The target is lactoylglutathione lyase from Bacillales.

Target sequence: MVNVHIGLNVKNISESQTFYKRFLGVKPVKVKDDYVKFLTQEPNLNLTLTQRNKVAGNQINHLGIQVETKEDVLKHKERLEREGFFAREELNTTCCYAVQDKFWVTDPDGNEWEYFYTKQDSE

Starting minibinder sequence: SEKEVLLIVTDKAPYSDEVKKQVEERVKKARLYGVEAEIKDSTDTKYIIKIIGPAAFVLIFMILLLAKMLNLVENPKDLEPEVINLN

Predicted complex (target, then binder):
């Protein structure tokens, strides 16, 4: 199962909330003055909207695909390399007692995509 | 499993040249995003785009396209997306 994480910077949280509510067909699960979260299933999506005073080329603040196994990380890496992407690996990345296997690719718009597996069971 | 959708995006005002350029470029490069995509029909105020691929990537492609359009259109509140599932 793939979990998609997308964070967007938006100019007007109210307008964007209305747009994505209609587009996704679901109500937001969290609404704050400058932040909205949507969760969907099939596919599993975590979409967040954060209001910023200025959005000019920085409309995407996070793109992540969390996979269930490190084998899935490798599977996607190999698929993307066959499609001509250059994958940048970060193996055994340790922060706050977590180890992640991940890679990054850059899309044609310059957006960075993180494909990652988190072996999170530390305290 | 493969998902097949039509994304219909309509505005009340004609799309600018920059919006048209961004839509057309992203559709042409859809395979780099893990999907196949094709503009099936267009007017000055509407695009109908067929998108085929894994469900997660179809959704990602649509959101990235729509986020770009929302940043570029004159009145984001007038931009109306509709998704029709074909399978």
């Amino acid at each position: 199962m793939v979990n998609v994480h997308i964070g967007l910077n938006v100019k007007n949280i109210s307008e964007s909330q209305t747009f994505y509510k209609r587009f996704l067909g679901v109500k937001p699960v969290k609404v704050k003055d400058d932040y909205v979260k949507f969760l969907t299933q099939e596919p599993n999506l975590n979409l967040t909207l954060t209001q910023r005073n200025k959005v000019a080329g920085n409309q995407i603040n996070h793109l992540g695909i969390q996979v269930e196994t490190k084998e899935d990380v490798l599977k996607h890496k190999e698929r993307l390399e066959r499609e001509g992407f250059f994958a940048r690996e970060e193996l055994n990345t340790t922060c706050c007692y977590a180890v992640q296997d991940k890679f990054w690719v850059t899309d044609p718009d310059g957006n960075e995509w993180e494909y990652f597996y988190t072996k999170q069971d530390s305290e | 499993s493969e998902k097949e959708v039509l994304l219909i995006v309509t505005d009340k005002a004609p799309y600018s040249d920059e919006v048209k350029k961004q839509v057309e470029e992203r559709v042409k490069k859809a395979r780099l995003y893990g999907v196949e995509a094709e503009i099936k029909d267009s007017t000055d105020t509407k695009y109908i785009i067929k998108i085929i691929g894994p469900a997660a990537f179809v959704l990602i492609f649509m959101i990235l396209l729509l986020a770009k359009m929302l940043n570029l259109v004159e009145n984001p509140k007038d931009l109306e997306p509709e998704v029709i599932n074909l399978n």

All structures and outcomes here are computational predictions, and none has been tested by experiment.

## Round 1

A56K, A67H and P81A together are disfavored by the calculation relative to the starting design, which remains the baseline. Originally, binder Ala56 and Ala67, on helix 2, touch target Val2 and Leu8 respectively, while Pro81 rests against target Phe19 and Phe23. The variant cannot be placed reliably, so its contacts are unknown. Bulky polar groups may suit these nonpolar sites poorly, but no single change is isolated.

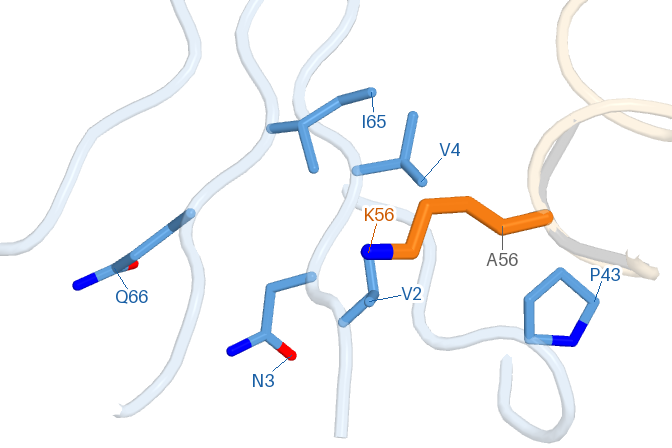
A56K, overlaid on the baseline pose near target Val2, Val4 and Pro43, with the old side chain gray, the new one orange and target residues blue. Only one of the repeated predictions is pictured each time, with dashes for its possible hydrogen bonds; the text follows the consensus of the predictions, so the two can differ.

## Round 2

The calculation disfavors R31H with L70R, and both are dropped. In the baseline, binder Arg31 on helix 1 forms a salt bridge with target Glu83, and Leu70 on helix 2 lies against target Phe19 and Tyr20. No dependable complex emerges. Histidine is shorter than arginine and mostly neutral, while Arg70 brings charge to a hydrophobic contact; either could be costly.

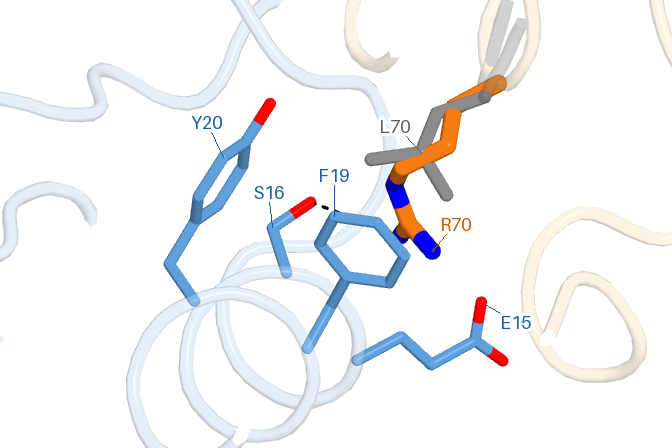
L70R beside target Glu15, Phe19 and Tyr20.

## Round 3

Combining L32G and L79N is disfavored, leaving the baseline unchanged. Binder Leu32 on helix 1 covers target Phe85 and Pro108, and the binder's loop residue Leu79 meets target Phe19. Both replacements remove nonpolar surface, which may explain why the variant has no well-defined position on the target.

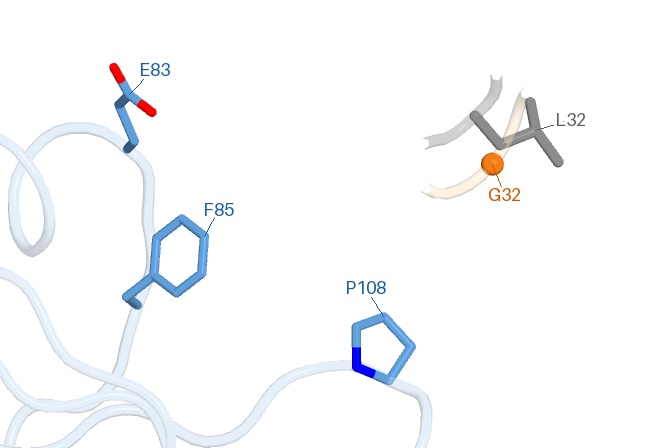
L32G with target Glu83, Phe85 and Pro108.

## Round 4

Y33H, N71D and V83I are disfavored as a group and discarded. Binder Tyr33 contacts target Asp107, Pro108 and Trp113; Asn71 grazes target Lys11, Val55 and Gly57; and Val83 sits against target Phe23. The variant's placement is uncertain. The smaller, more polar ring at binder position 33 is one possible cause, but the other changes cannot be cleared.

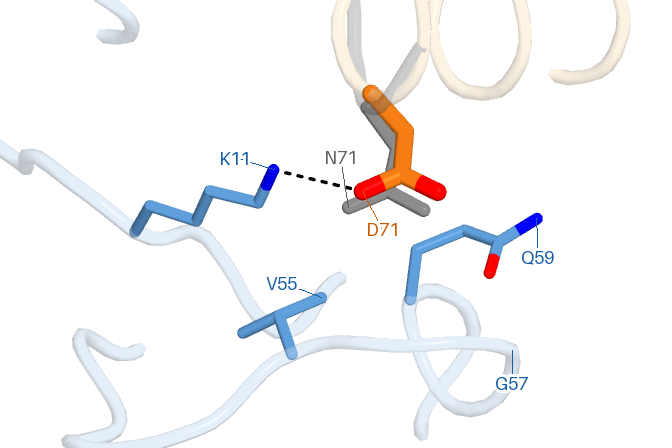
N71D near target Lys11, Val55, Gly57 and Gln59.

## Round 5

With A56L and K77R, the design is disfavored by the calculation, and the baseline stands. Binder Ala56 contacts target Val2, while Lys77, in a loop, only brushes target Glu15. No reliable arrangement is found. Because arginine preserves the charge at a marginal contact, crowding by the larger leucine seems the likelier explanation.

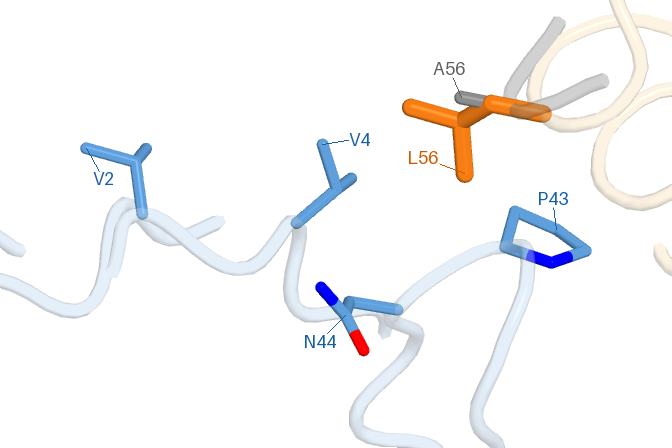
A56L among target Val2, Val4, Pro43 and Asn44.

## Round 6

The calculation disfavors R31K, N71F and L79M together, so none is kept. They alter binder Arg31, which pairs with target Glu83; Asn71, at the fringe near target Lys11; and Leu79, against target Phe19. Lysine preserves charge and methionine stays hydrophobic, whereas phenylalanine adds bulk. The complex is too uncertain to show which matters.

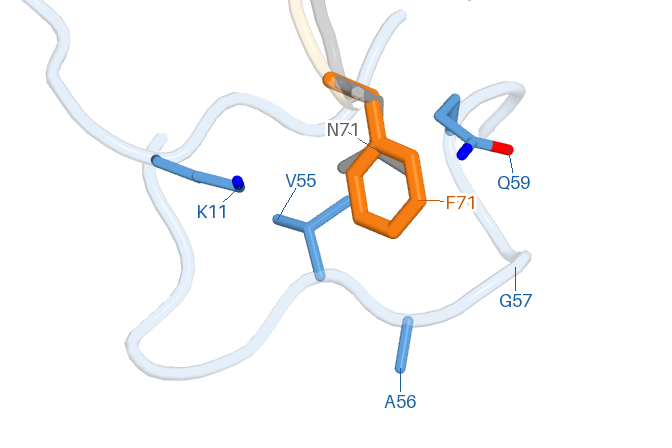
N71F near target Lys11, Val55 and Gln59.

## Round 7

A56S paired with L70H is disfavored, and the starting design stays as the baseline. Both changes add polarity where binder helix 2 meets hydrophobic groups: target Val2 for Ala56, and target Phe19 and Tyr20 for Leu70. Burying polar atoms without partners could account for the lack of a credible complex.

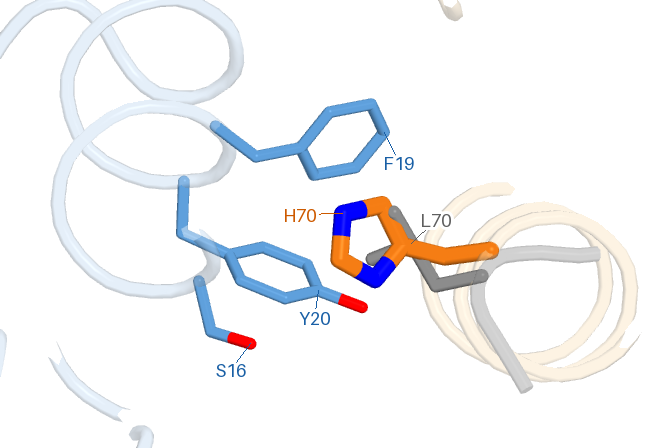
L70H beside target Ser16, Phe19 and Tyr20.

## Round 8

R26L with L32F is strongly favored by the calculation and becomes the baseline. Binder Leu32 reached only target Phe85 and Pro108. Phe32 keeps both, adds target Leu80, Val105, Asp107 and Trp113, and makes a backbone hydrogen bond to target Arg79. The broad ring appears to fill a largely hydrophobic pocket that leucine only partly occupied.

Binder Leu26 gives up the salt bridge to target Asp109 and finds no consistent partner. Binder Ile63 shifts from target Phe23 and Leu45 to Leu8. The contacts point to Phe32 as the source of the gain, although it is not tested alone.

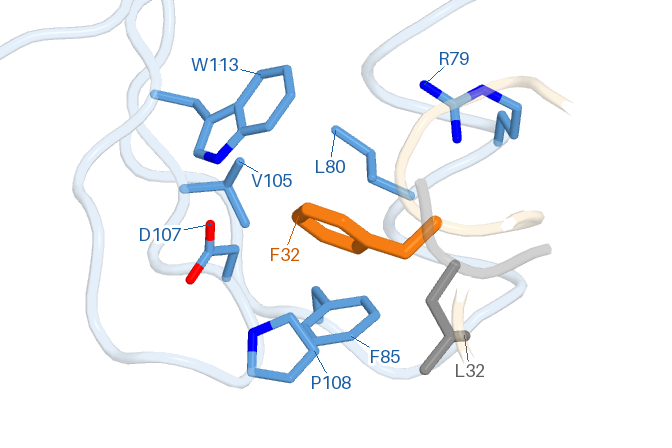
L32F among target Arg79, Leu80, Phe85, Val105, Pro108 and Trp113.

## Round 9

L59W and L70I are heavily disfavored as a pair and are not retained. On helix 2, binder Leu59 nestles against target Phe23, Pro43 and Leu45, and Leu70 against target Phe19 and Tyr20. The variant has no trustworthy placement. Both replacements are hydrophobic, suggesting a problem of shape: tryptophan is much larger, and isoleucine branches closer to the backbone.

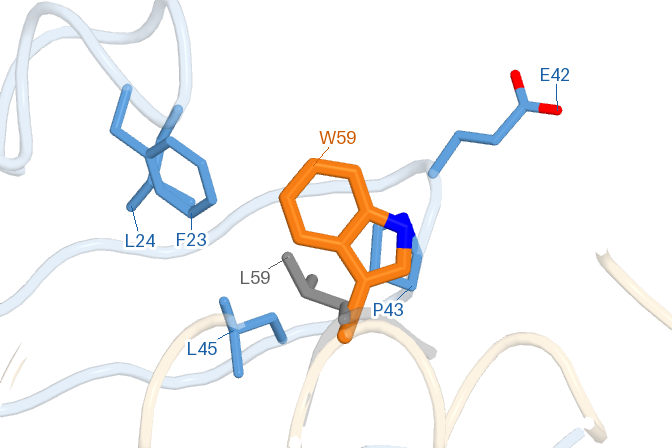
L59W with target Phe23, Leu24, Pro43 and Leu45.

## Round 10

The calculation strongly disfavors L70P with L79Y, and the baseline holds. Both binder leucines contact target Phe19, with Leu70 also reaching Tyr20. No convincing complex is predicted. Proline lacks the backbone NH needed for helical hydrogen bonding and may distort helix 2, while tyrosine may be too bulky for the loop site.

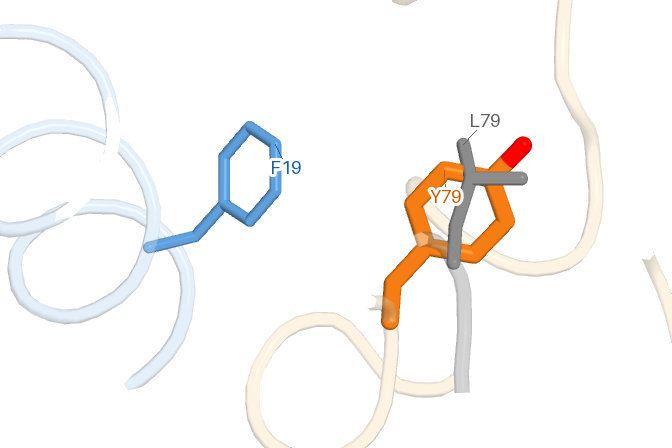
L79Y next to target Phe19.

## Round 11

L7R, I60V and L66G are disfavored by a wide margin and set aside. Binder Leu7, on strand 1, skims target Phe23; Ile60 contacts target Val4, Ile6, Ile65 and Trp113; and Leu66 covers target Phe19 and Phe23. The variant's position is unresolved. Glycine removes a hydrophobic contact and tends to destabilize helices, and arginine may disturb the binder's fold, so little can be concluded about the milder valine change.

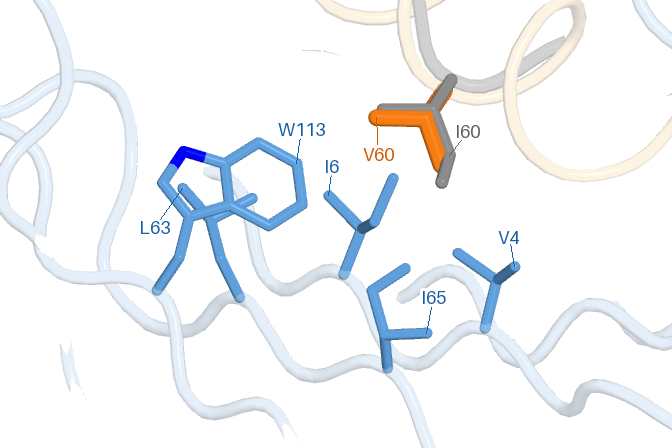
I60V among target Val4, Ile6, Ile65 and Trp113.

## Round 12

F32G together with A55S is strongly disfavored, and neither is adopted. Binder Phe32 fills the pocket around target Leu80, Phe85, Pro108 and Trp113, whereas Ala55 only grazes target Pro43. Removing the ring is the more plausible reason that no reliable complex forms in the prediction, consistent with the glycine variant of round 3.

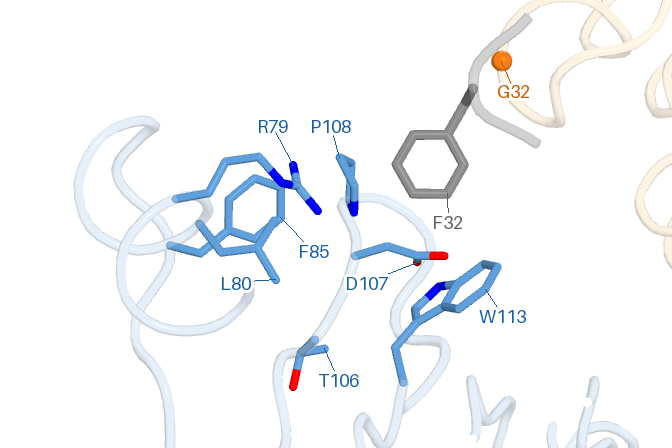
F32G with target Leu80, Phe85, Pro108 and Trp113.

## Round 13

For R31K with A67L, the calculation is strongly unfavorable, so the baseline is retained. Binder Arg31 makes a backbone hydrogen bond to target Arg79, and Ala67 touches target Leu8. The variant cannot be positioned with confidence, and the old contacts do not reveal why. Both variants containing Lys31 have been disfavored, though each carries other changes.

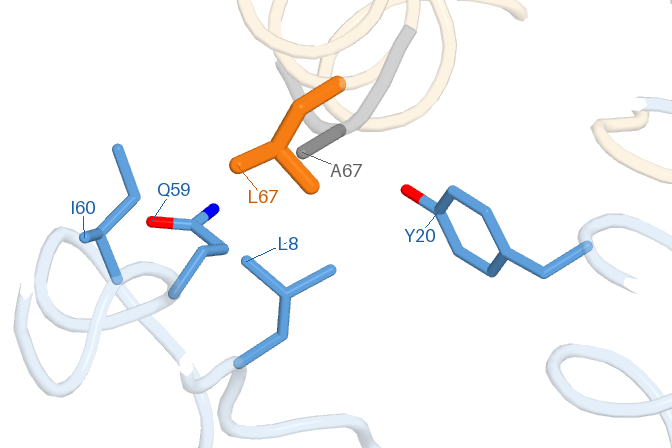
A67L near target Leu8, Tyr20, Gln59 and Ile60.

## Round 14

K29I, I60T and A67H together are neither favored nor disfavored, and the baseline is kept. Binder Ile29 touches target Pro108 as lysine did. Thr60 retains target Val4, Ile6 and Trp113 but loses Ile65. His67 keeps target Leu8, adds Gln59, and hydrogen-bonds to the backbone of target Asn9 and Gln59.

Nearby, binder Leu59 trades target Phe23 for Leu24, and Ile63 trades target Leu8 for Tyr20. Gains and losses may cancel. Histidine can evidently be accommodated at binder position 67, so it need not explain round 1.

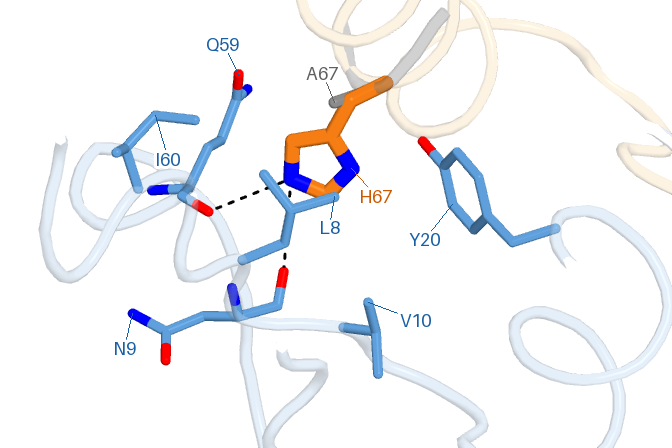
A67H with target Leu8, Asn9 and Gln59.

## Round 15

The calculation favors L26K, K29F and A55S, and all three enter the baseline. Binder Lys26 restores the salt bridge to target Asp109 that leucine could not make. Phe29 replaces lysine against target Pro108, where an aromatic face suits the proline ring. Ser55, like alanine, only brushes target Pro43.

Binder Arg31 and Phe32 gain contacts with target Glu83 and Thr106, respectively. On the other hand, binder Glu25 approaches the like-charged target Asp109, and binder Leu59, Ile63 and Leu79 lose target Phe23, Leu8 and Phe19, respectively. A better fit along helix 1 plausibly outweighs these costs.

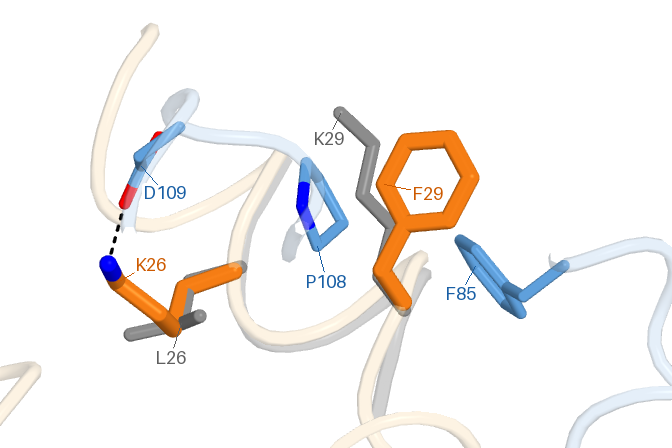
K29F and L26K beside target Phe85, Pro108 and Asp109.

## Round 16

G34A with E80R is sharply disfavored, and both are left out. Binder Gly34, in a loop, lies just within reach of target Arg79, while Glu80 on strand 4 forms a salt bridge with target Arg22. No dependable placement results. Reversing the charge probably turns attraction into repulsion, although the loop may also need glycine's flexibility.

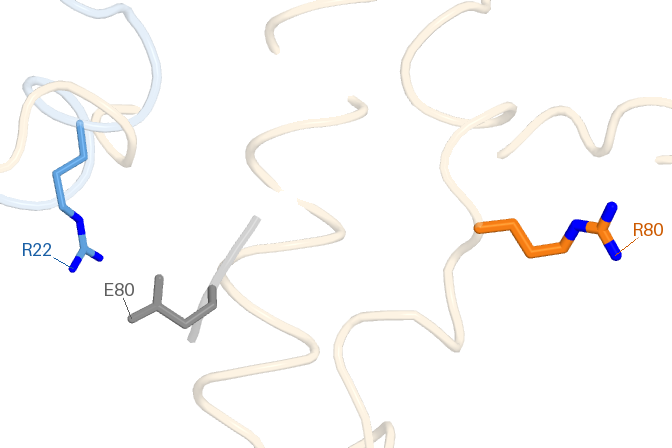
E80R, overlaid on the baseline pose next to target Arg22.

## Round 17

Q22S and I60A are strongly favored by the calculation, giving a new baseline. Binder Gln22 grazed target Asp109, and Ser22 has no lasting partner. Ile60 lay against target Val4, Ile6, Ile65 and Trp113, whereas Ala60 only skims Val4 and Ile6.

Around it, binder Ser55 settles against target Pro43, Leu59 gains target Leu24, and Leu64 moves from target Ile60 to Ile6; binder Phe57 loses target Tyr115. The smaller side chain may let helix 2 seat better. The contacts alone do not explain so large a gain, however, and Q22S may contribute.

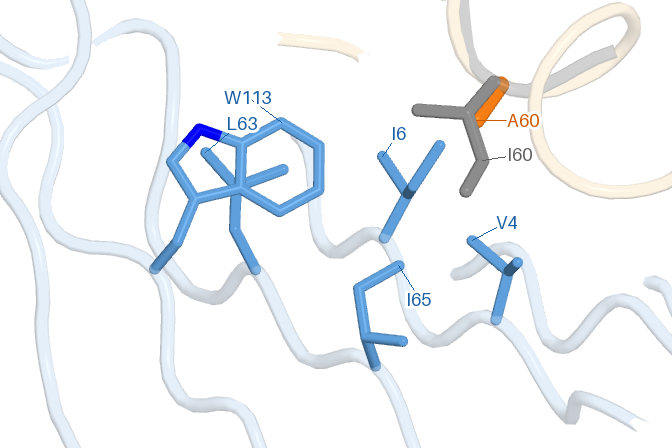
I60A with target Val4, Ile6, Ile65 and Trp113.

## Round 18

Introducing A67N and N71S is disfavored, so the baseline stays. Binder Asn67 still touches target Leu8 but lacks the backbone hydrogen bond that Ala67 made to target Gln59. The shorter Ser71 scarcely reaches Gln59, which Asn71 contacted fully. Binder Leu64 and Leu70 also lose target Ile6 and Tyr20, respectively, suggesting that this end of helix 2 sits less snugly.

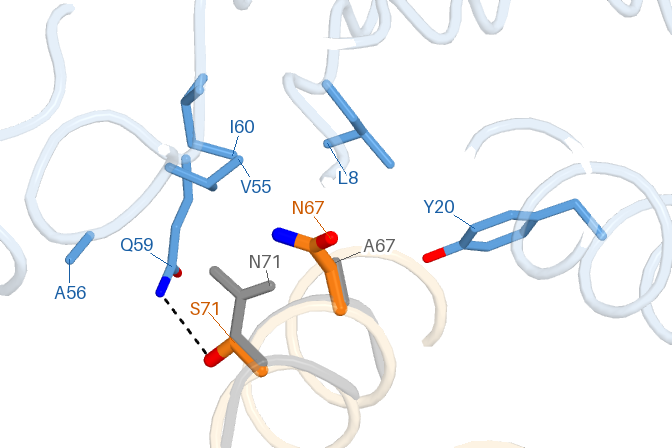
A67N and N71S near target Leu8, Tyr20 and Gln59.

## Round 19

The calculation strongly disfavors F32Y with L66F, and neither is carried forward. Binder Tyr32 keeps only target Phe85 and Pro108, losing the deeper pocket contacts; both it and Arg31 lose their backbone hydrogen bonds to target Arg79. The added hydroxyl probably keeps the ring out of the pocket.

Binder Phe66 retains target Phe19 and Phe23 and adds Tyr20, binder Tyr33 gains a hydrogen bond to target Asp109, and other helix 2 contacts shift. These gains apparently do not compensate.

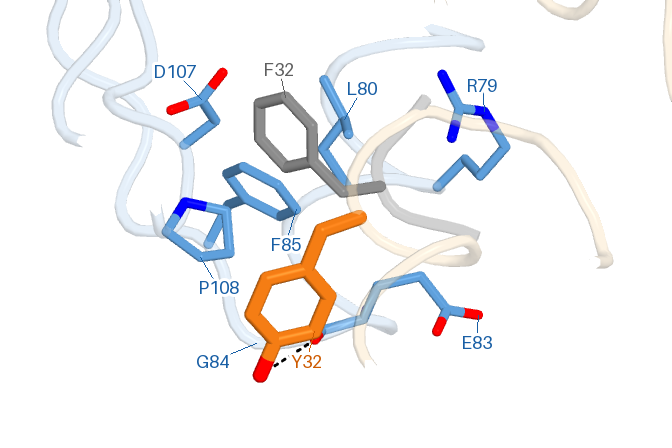
F32Y with target Arg79, Leu80, Phe85 and Pro108.

## Best design and interface preferences

The best design is that of round 17, carrying Q22S, R26K, K29F, L32F, A55S and I60A. It is strongly favored over the starting design, and its interface is predicted with confidence.

Final sequence: SEKEVLLIVTDKAPYSDEVKKSVEEKVKFARFYGVEAEIKDSTDTKYIIKIIGPSAFVLAFMILLLAKMLNLVENPKDLEPEVINLN

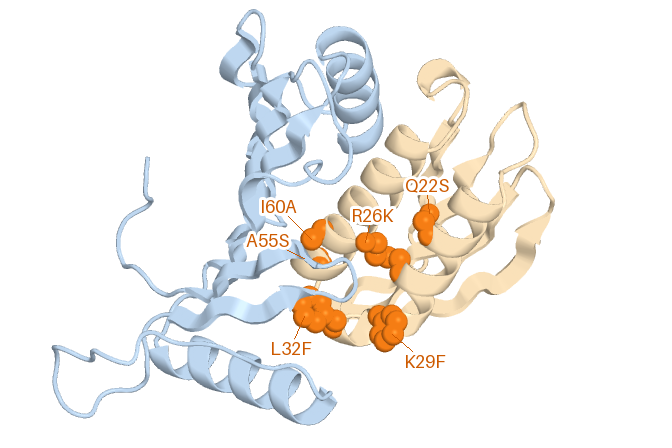
The final complex, with the target pale blue, the binder pale orange and side chains that differ from the start as orange spheres.

Because changes were made in groups, preferences at individual positions are inferences. On binder helix 1, the predictions favor phenylalanine at position 32, in the pocket lined by target Leu80, Phe85, Val105, Pro108 and Trp113. Leucine fills less of it, and variants with glycine or tyrosine fare poorly. Binder Phe29 and Tyr33 add aromatic cover over target Pro108.

On helix 2, the predictions favor alanine at binder positions 56 and 60, near target Val2 and Val4, and aliphatic side chains at 59, 63, 64, 66 and 70 across the hydrophobic surface formed by target Ile6, Phe19, Tyr20, Phe23 and Leu45. Binder Phe57 reaches target Ile65 and His76, while Pro81 and Val83 help cover target Phe23. Binder Ala67 and Asn71 engage target Gln59, though histidine at 67 is tolerated in one combination.

At the rim, the predictions favor complementary charges: binder Lys26, Arg31, Lys77 and Glu80 pair with target Asp109, Glu83, Glu15 and Arg22, respectively. They argue against a positive charge facing target Arg22, larger or polar residues at binder position 56, tryptophan at 59, replacement of Leu70, and glycine or proline at the hydrophobic contacts of helix 2.